A tryptophan on one strand of the target, a DUF3168 domain-containing protein, offers a nanobody both a backbone to pair with and a broad ring to lie against. The site extends from this strand onto neighboring helices. Nothing here has been measured: the structures and all effects on binding are computed.

Target sequence: MMALKAIDQQIFDWIYTVADGLGFDVYDFLPQYEVAYPFVVIGEVQVVPRQVKHRTLGTLHVRLDLWAEQESRRQISDMTEDLMEQLSGWAELDSRWVKMAISNSTKRLLSDTSTDKPLWHGVLDLEFNIH

Starting nanobody (VHH) sequence: QWQLVESGGGLVQAGGSLRLSCTASGFTVSEVNMGWYRQTAGNEREWVAFILPSGLKIYADSVKGRFTISRDNAKNTVYLQMNSLKPEDTAVYYCAAFEGGFGRGGGRSAYWGQGTPVTVSS

Computed backbone of the complex, before any changes:
């Protein structure tokens, strides 16, 4: 009997696959050593269940941090838009339907000068409804 | 090199079903992101469904619950099962393979088939 992956692992795998396919190097923690740009860090996945009458619904919350070199602002902007688009459909995760709550999800692009090397920092705060 | 051949389109009455097939050569369908798009006259090509190498499936709002994407790795073929067809599903359907991301402008190369027309009459 094959063990089923938890929905938090399956949404991680979905985001990982999409980001990798778009050309990001993908990490589950901020790298402590110099790495190639651009890259994505997939943060903690939070599952918030909500019991209704005869069903368990819920939300998934995922934070993504994206990093690119100063010269690549258009590239990271285009890649984050593609990432949002690829994650905006209906996904069947472990026999449950998951859909991004676009109105509750945000994208920000920030200039980061906290290091010696100027960077672009993309922040995606994504919320998904479990149906 | 990378080639995609769609088949299965045709004329069907509203409420009917069709199964589209996309047979690939030059690459393995389970190793890349595969998808179906469609295009109506005078409009941009719109995405319909994707299947990821992991087997995860993603659907556009307009087809969720009616269309099912699947693949048969032994035949190197991706399918789109279209049920409960509506006249607004009338379009030329394209199979796509992406070496990378999936977006309209995608970060990497997209490979397209020639398309298979589907007409849904009322």
């Amino acid at each position: 009997m094959m063990a089923l992956k938890a929905i938090d692992q399956q949404i991680f795998d979905w985001i990982y696959t999409v980001a990798d396919g778009l050309g990001f190097d993908v990490y589950d923690f901020l790298p402590q050593y110099e790495v190639a740009y651009p890259f994505v860090v997939i943060g903690e996945v939070q599952v918030v269940p909500r019991q209704v009458k005869h069903r368990t619904l819920g939300t998934l919350h995922v934070r993504l941090d994206l990093w690119a070199e100063q010269e690549s602002r258009r590239q990271i902007s285009d890649m984050t838009e593609d990432l949002m688009e690829q994650l905006s459909g209906w996904a069947e995760l472990d026999s449950r339907w998951v859909k991004m709550a676009i109105s509750n999800s945000t994208k920000r692009l920030l200039s980061d000068t906290s290091t010696d090397k100027p960077l672009w920092h993309g922040v995606l705060d994504l919320e998904f409804n479990i149906h | 090199q990378w080639q995609l051949v769609e088949s299965g389109g045709g004329l069907v009455q509203a409420g009917g079903s069709l199964r589209l097939s996309c047979t690939a050569s030059g690459f393995t369908v389970s190793e890349v992101n595969m998808g179906w798009y469609r295009q109506t006259a005078g409009n941009e090509r719109e995405w319909v469904a994707f299947i990821l190498p992991s087997g995860l499936k993603i659907y556009a709002d307009s087809v969720k619950g009616r269309f099912t994407i699947s693949r048969d790795n032994a035949k190197n073929t991706v399918y789109l099962q279209m049920n409960s067809l509506k006249p607004e599903d009338t379009a030329v359907y394209y199979c796509a393979a992406f070496e990378g991301g999936f977006g309209r402008g995608g970060g990497r190369s997209a490979y397209w088939g020639q398309g298979t027309p589907v007409t849904v009459s009322s």

Residues are numbered sequentially along each chain, not by an antibody scheme. The tryptophan is target W90. In the starting design, binder Y59 and K57 of CDR2 form backbone hydrogen bonds with target W90 and E92, while binder L52 and I58 rest against target W14 on a helix. Each design is compared with the template, the best sequence so far.

The first design carries Y59V, replacing the CDR2 tyrosine that pairs with target W90 and leans on target W97. The swap is computed to be strongly unfavorable. No reliable binding pose emerges, perhaps because valine is too short to cover W97 as the ring does.

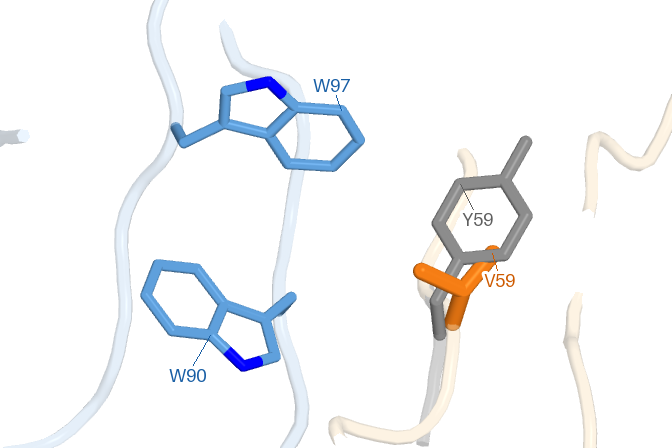
Y59V is laid onto the earlier pose beside target W90 and W97, with the old side chain gray, the new one orange and target residues blue. Only one of the repeated predictions is pictured each time, with dashes for its possible hydrogen bonds; a bond that most other predictions lack is treated as absent in the text.

F102I alters a CDR3 phenylalanine whose contact is a backbone hydrogen bond to target Q86. This design is predicted to bind far better and becomes the template. I102 nestles against target T17 and V18 and bonds backbone to backbone with T17. Binder N33 and G101 gain hydrogen bonds to target T17 and D20, respectively, while binder I58 leaves target G89. The smaller, branched side chain probably lets CDR3 settle onto the helix.

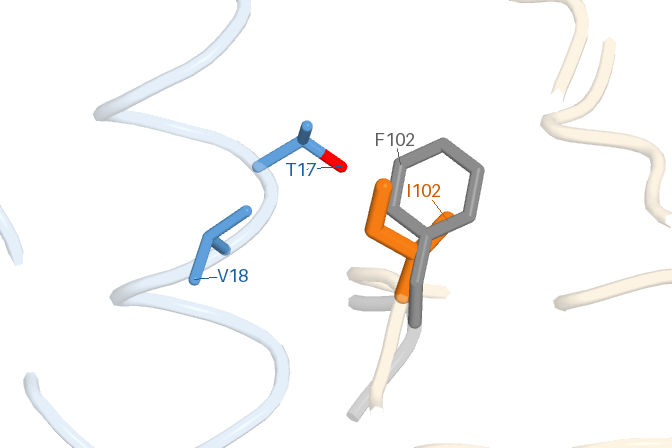
F102I is shown with target T17 and V18, the old binder laid onto the new pose.

In CDR2, L56P replaces a leucine that touches target W14 and L93. The calculation heavily disfavors it, and the binder can no longer be placed with confidence. Proline lacks leucine's reach and may also distort the backbone beside the paired strand.

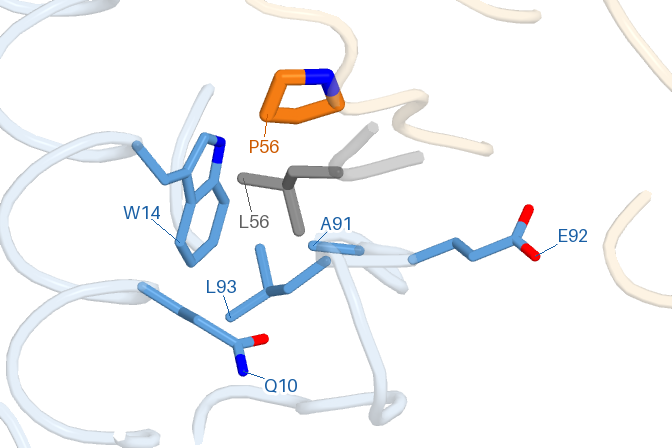
L56P is shown among target Q10, W14, A91, E92 and L93.

Y59H puts a smaller ring in place of the tyrosine next to target W90 and W97. It is expected to hurt binding greatly. The complex has no dependable pose, which suggests that a small, polar ring is a poor partner for W97.

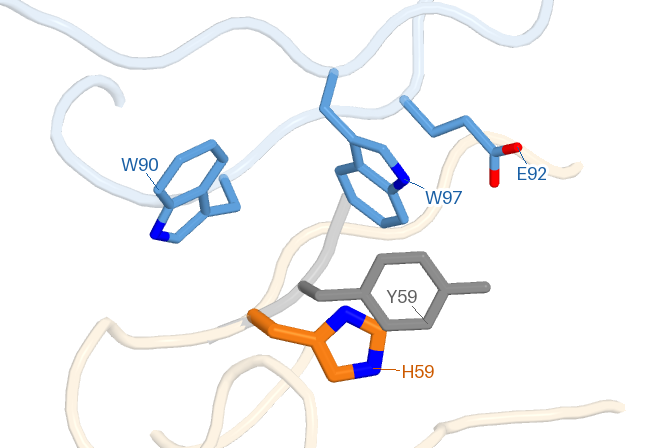
Y59H appears beside target W90, E92 and W97.

Y59K exchanges the same tyrosine, and its ring contact with target W97, for a flexible, charged chain. The result is a much poorer predicted binder with no well-defined pose. Lysine presumably cannot supply the compact nonpolar surface that suits the tryptophan.

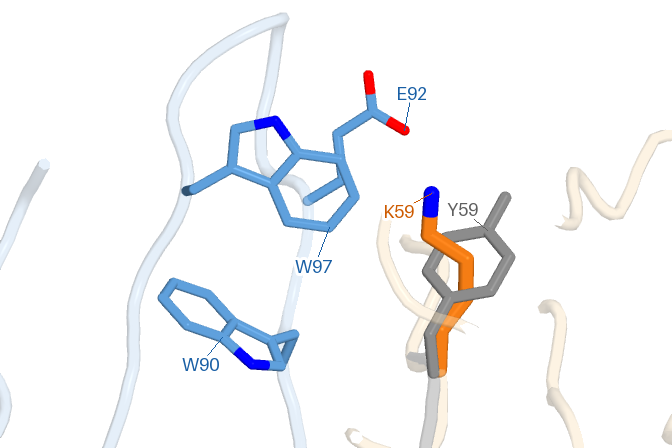
Y59K is overlaid on the earlier pose near target W90, E92 and W97.

R108K changes a CDR3 arginine that forms a salt bridge with target D20, hydrogen bonds to its backbone and touches target G21. The calculation favors the swap, which joins F102I in the template. K108 holds no steady contact with the target, so the contacts do not explain the gain. A salt bridge in a modelled structure need not be a net benefit.

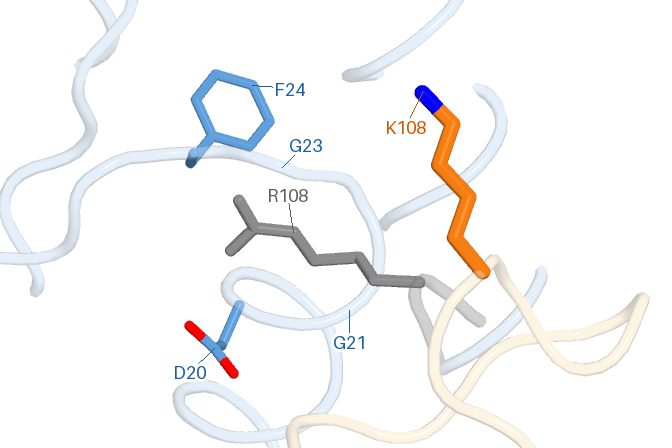
R108K is shown with target D20, G21, G23 and F24.

Y59W enlarges the ring that lies against target W97, at the position paired with target W90. This design is predicted to bind far worse. W59 keeps both interactions and also reaches target E92, but binder R104 in CDR3 no longer rests on target E85. The bulkier ring may change how the nanobody sits, at a cost elsewhere.

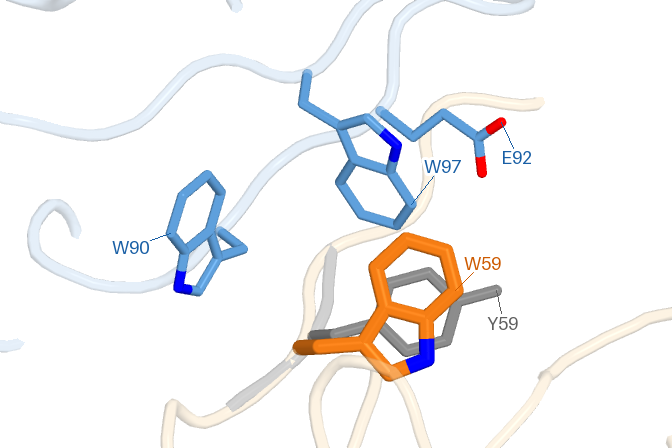
Y59W is drawn with target W90, E92 and W97.

S54Y replaces a small CDR2 serine that hydrogen bonds to target Q10. The swap is computed to be unfavorable. The tyrosine meets target K5 instead, and binder N33 and I102 lose hydrogen bonds to target T17. Accommodating the large ring seems to loosen the hold on the helix.

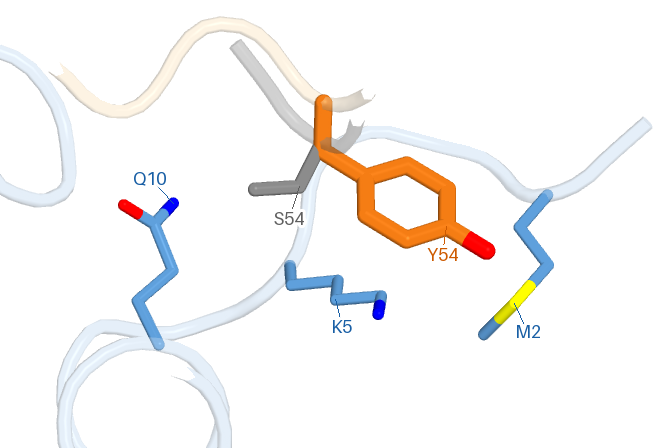
S54Y is shown near target M2, K5 and Q10.

K57N alters the CDR2 lysine whose backbone pairs with target E92. It is expected to hurt substantially, and no convincing pose remains. A backbone contact alone does not explain this. Asparagine's lower preference for strands, or the loss of positive charge near E92, may contribute.

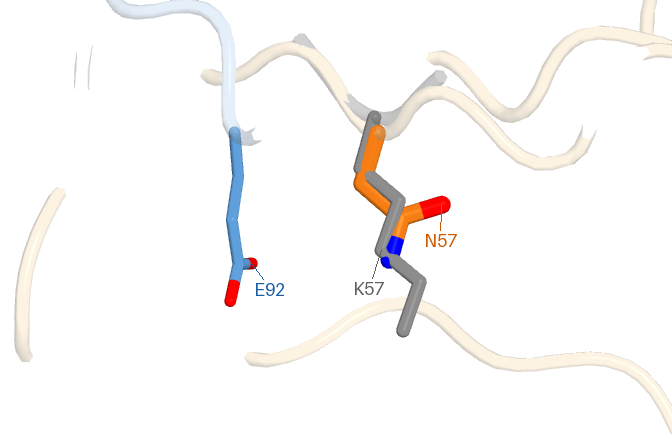
K57N is laid onto the earlier pose next to target E92.

L56Y introduces an aromatic side chain where the template's leucine fits among target Q10, W14 and L93. The design is a far poorer predicted binder, and its placement is uncertain. Tyrosine is probably too long for a space that leucine fills.

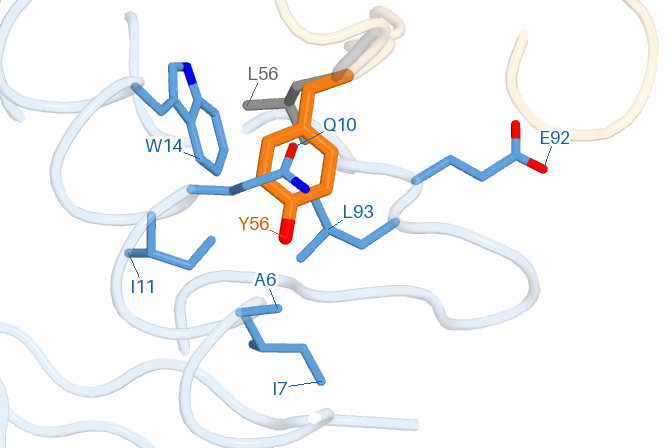
L56Y is overlaid on the earlier pose amid target residues including Q10, W14 and L93.

L56F places a ring without a hydroxyl at the same leucine, between target Q10, W14 and L93. This swap is strongly disfavored by the calculation. F56 still touches W14 and L93, but the pose shifts, and hydrogen bonds from binder N33, G101 and I102 to target T17 and D20 are lost. The ring apparently fits only by displacing the nanobody.

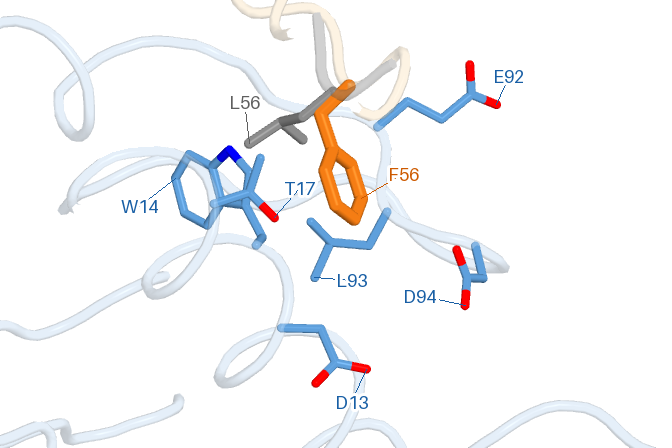
L56F is shown with target residues including W14, T17 and L93, the old binder laid onto the new pose.

I102D puts a carboxylate in place of the CDR3 isoleucine that covers target T17 and V18 and hydrogen bonds to T17 through its backbone. The design is predicted to bind much worse and finds no reliable pose. Burying a charge against this largely nonpolar patch is likely to be costly.

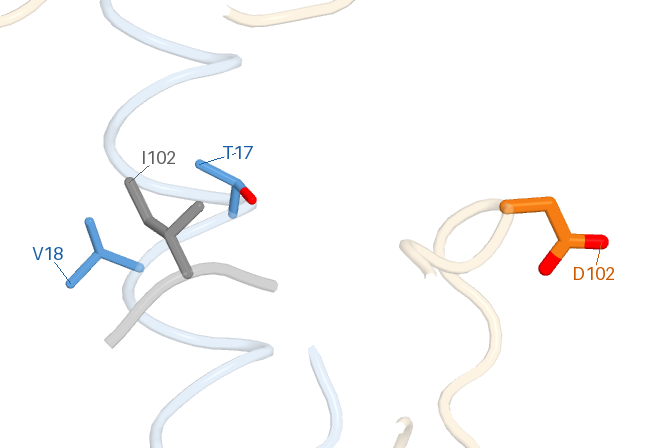
I102D is laid onto the earlier pose beside target T17 and V18.

L56V shortens the leucine that contacts target Q10, W14 and L93 while keeping the position aliphatic. The swap is computed to be highly unfavorable, leaving the pose unresolved. Hydrophobicity alone appears insufficient here, and leucine's length and branching probably both matter.

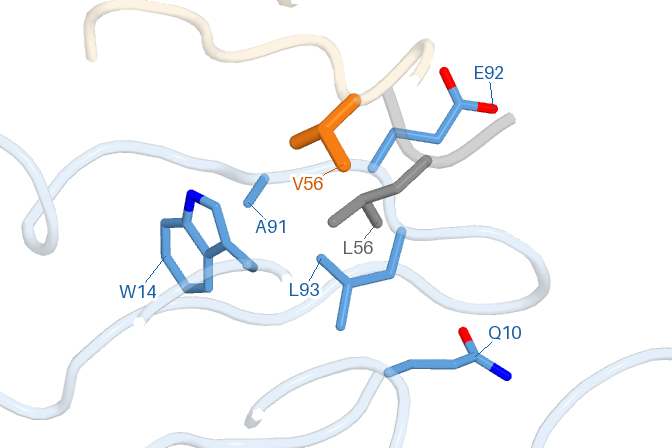
L56V appears among target Q10, W14, A91, E92 and L93.

G101R adds a long, charged side chain to the CDR3 glycine whose backbone bonds to target D20. It is expected to hurt considerably. In a shifted pose, R101 makes a backbone hydrogen bond to target Y16 and binder I58 meets target A91, but binder I102 loses its hold on target T17. Glycine may permit the close approach that seats its neighbor.

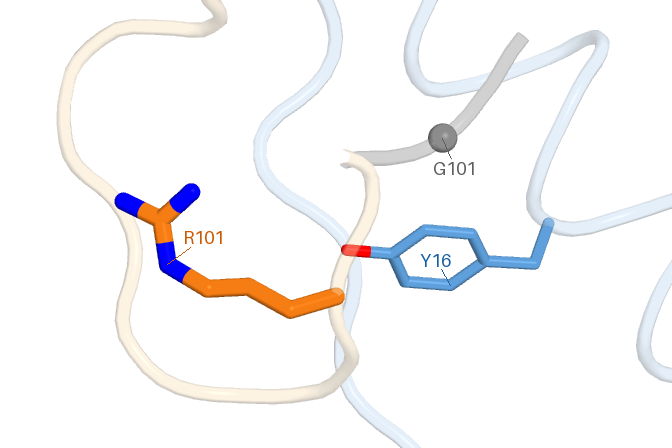
G101R is shown with target Y16, the old binder laid onto the new pose.

Y59L substitutes an aliphatic side chain for the tyrosine at target W90 and W97. The design is a poorer predicted binder. L59 retains the backbone pairing and the W97 contact, yet binder L56 slips off target W14, binder R104 stops resting on target E85, and binder I102 loses a hydrogen bond to target T17. Leucine seems only a partial substitute for a flat ring.

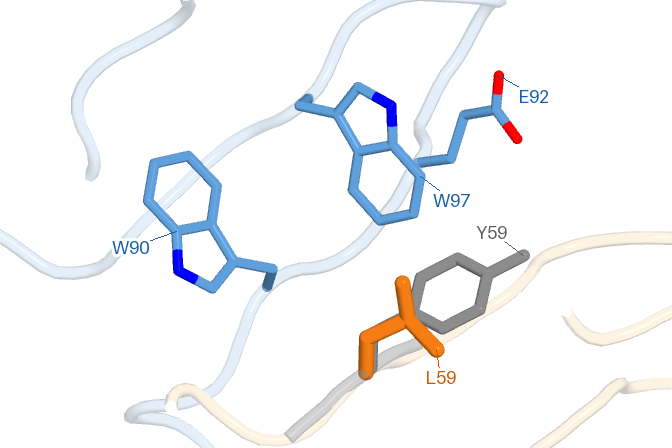
Y59L is drawn beside target W90, E92 and W97.

Y59F removes just the hydroxyl from the tyrosine that pairs with target W90 and lies on W97. The swap is computed to be about neutral, and the template keeps tyrosine. F59 preserves both interactions, suggesting that the six-membered ring matters and the hydroxyl adds little.

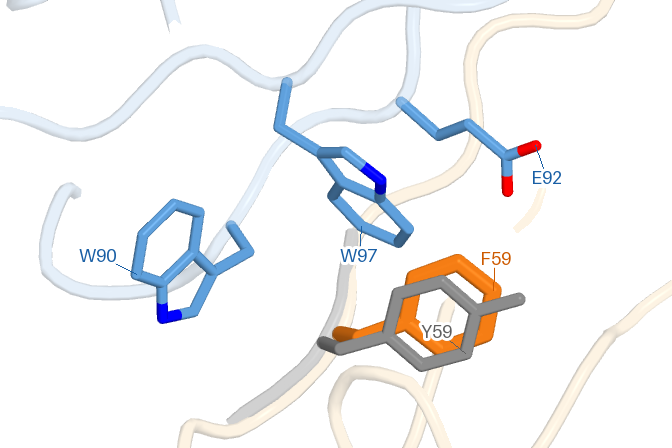
Y59F is shown next to target W90, E92 and W97.

I58F enlarges the CDR2 isoleucine that rests against target W14. The calculation strongly disfavors it and yields no trustworthy pose. Because this position lies between the residues that pair with the target strand, extra bulk could push the backbones apart.

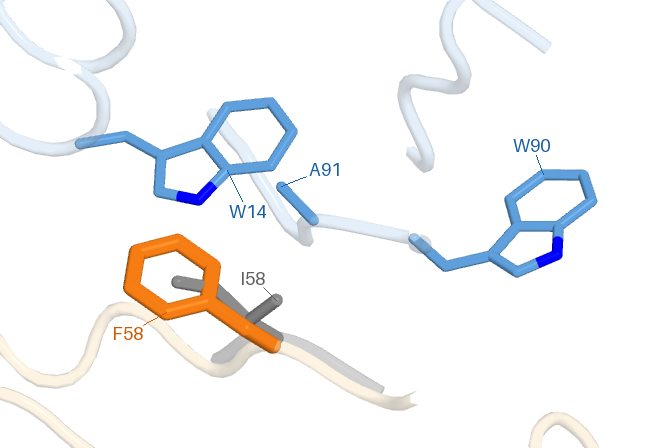
I58F is shown with target W14, W90 and A91.

The best design in the series is F102I+R108K. It is predicted to bind far better than the starting design, and its modelled interface carries moderate confidence.

Final sequence: QWQLVESGGGLVQAGGSLRLSCTASGFTVSEVNMGWYRQTAGNEREWVAFILPSGLKIYADSVKGRFTISRDNAKNTVYLQMNSLKPEDTAVYYCAAFEGGIGRGGGKSAYWGQGTPVTVSS

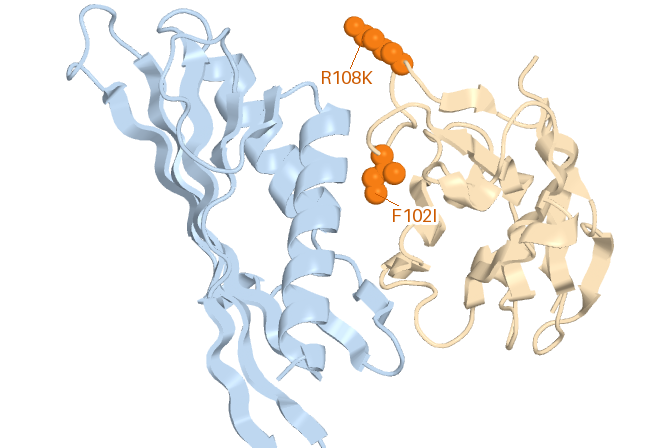
The whole final complex shows the target in pale blue and the binder in pale orange, with side chains that differ from the start as orange spheres.

The predictions favor a binder that holds the target's strand and the adjacent helix together. On the strand, binder K57 and Y59 pair with the backbone of target E92 and W90. Position 59 is best served by tyrosine or phenylalanine against target W97; leucine is poorer, and valine, histidine, lysine and tryptophan are far poorer. Lysine is preferred to asparagine at 57. Around target W14, the calculation favors closely fitted aliphatic side chains, leucine at 56 and isoleucine at 58, with a small serine at 54 bonding to target Q10.

On the helix, the predictions favor isoleucine at binder 102 against target T17 and V18, with glycine at 101 beside it. Lysine is preferred to arginine at 108, although it has no steady contact. Binder N33, W47, D61, K64 and R104 also touch the target in the model, but no swap tests them. The changes to avoid are aromatic bulk at 54, 56 or 58, valine or proline at 56, arginine at 101 and a negative charge at 102.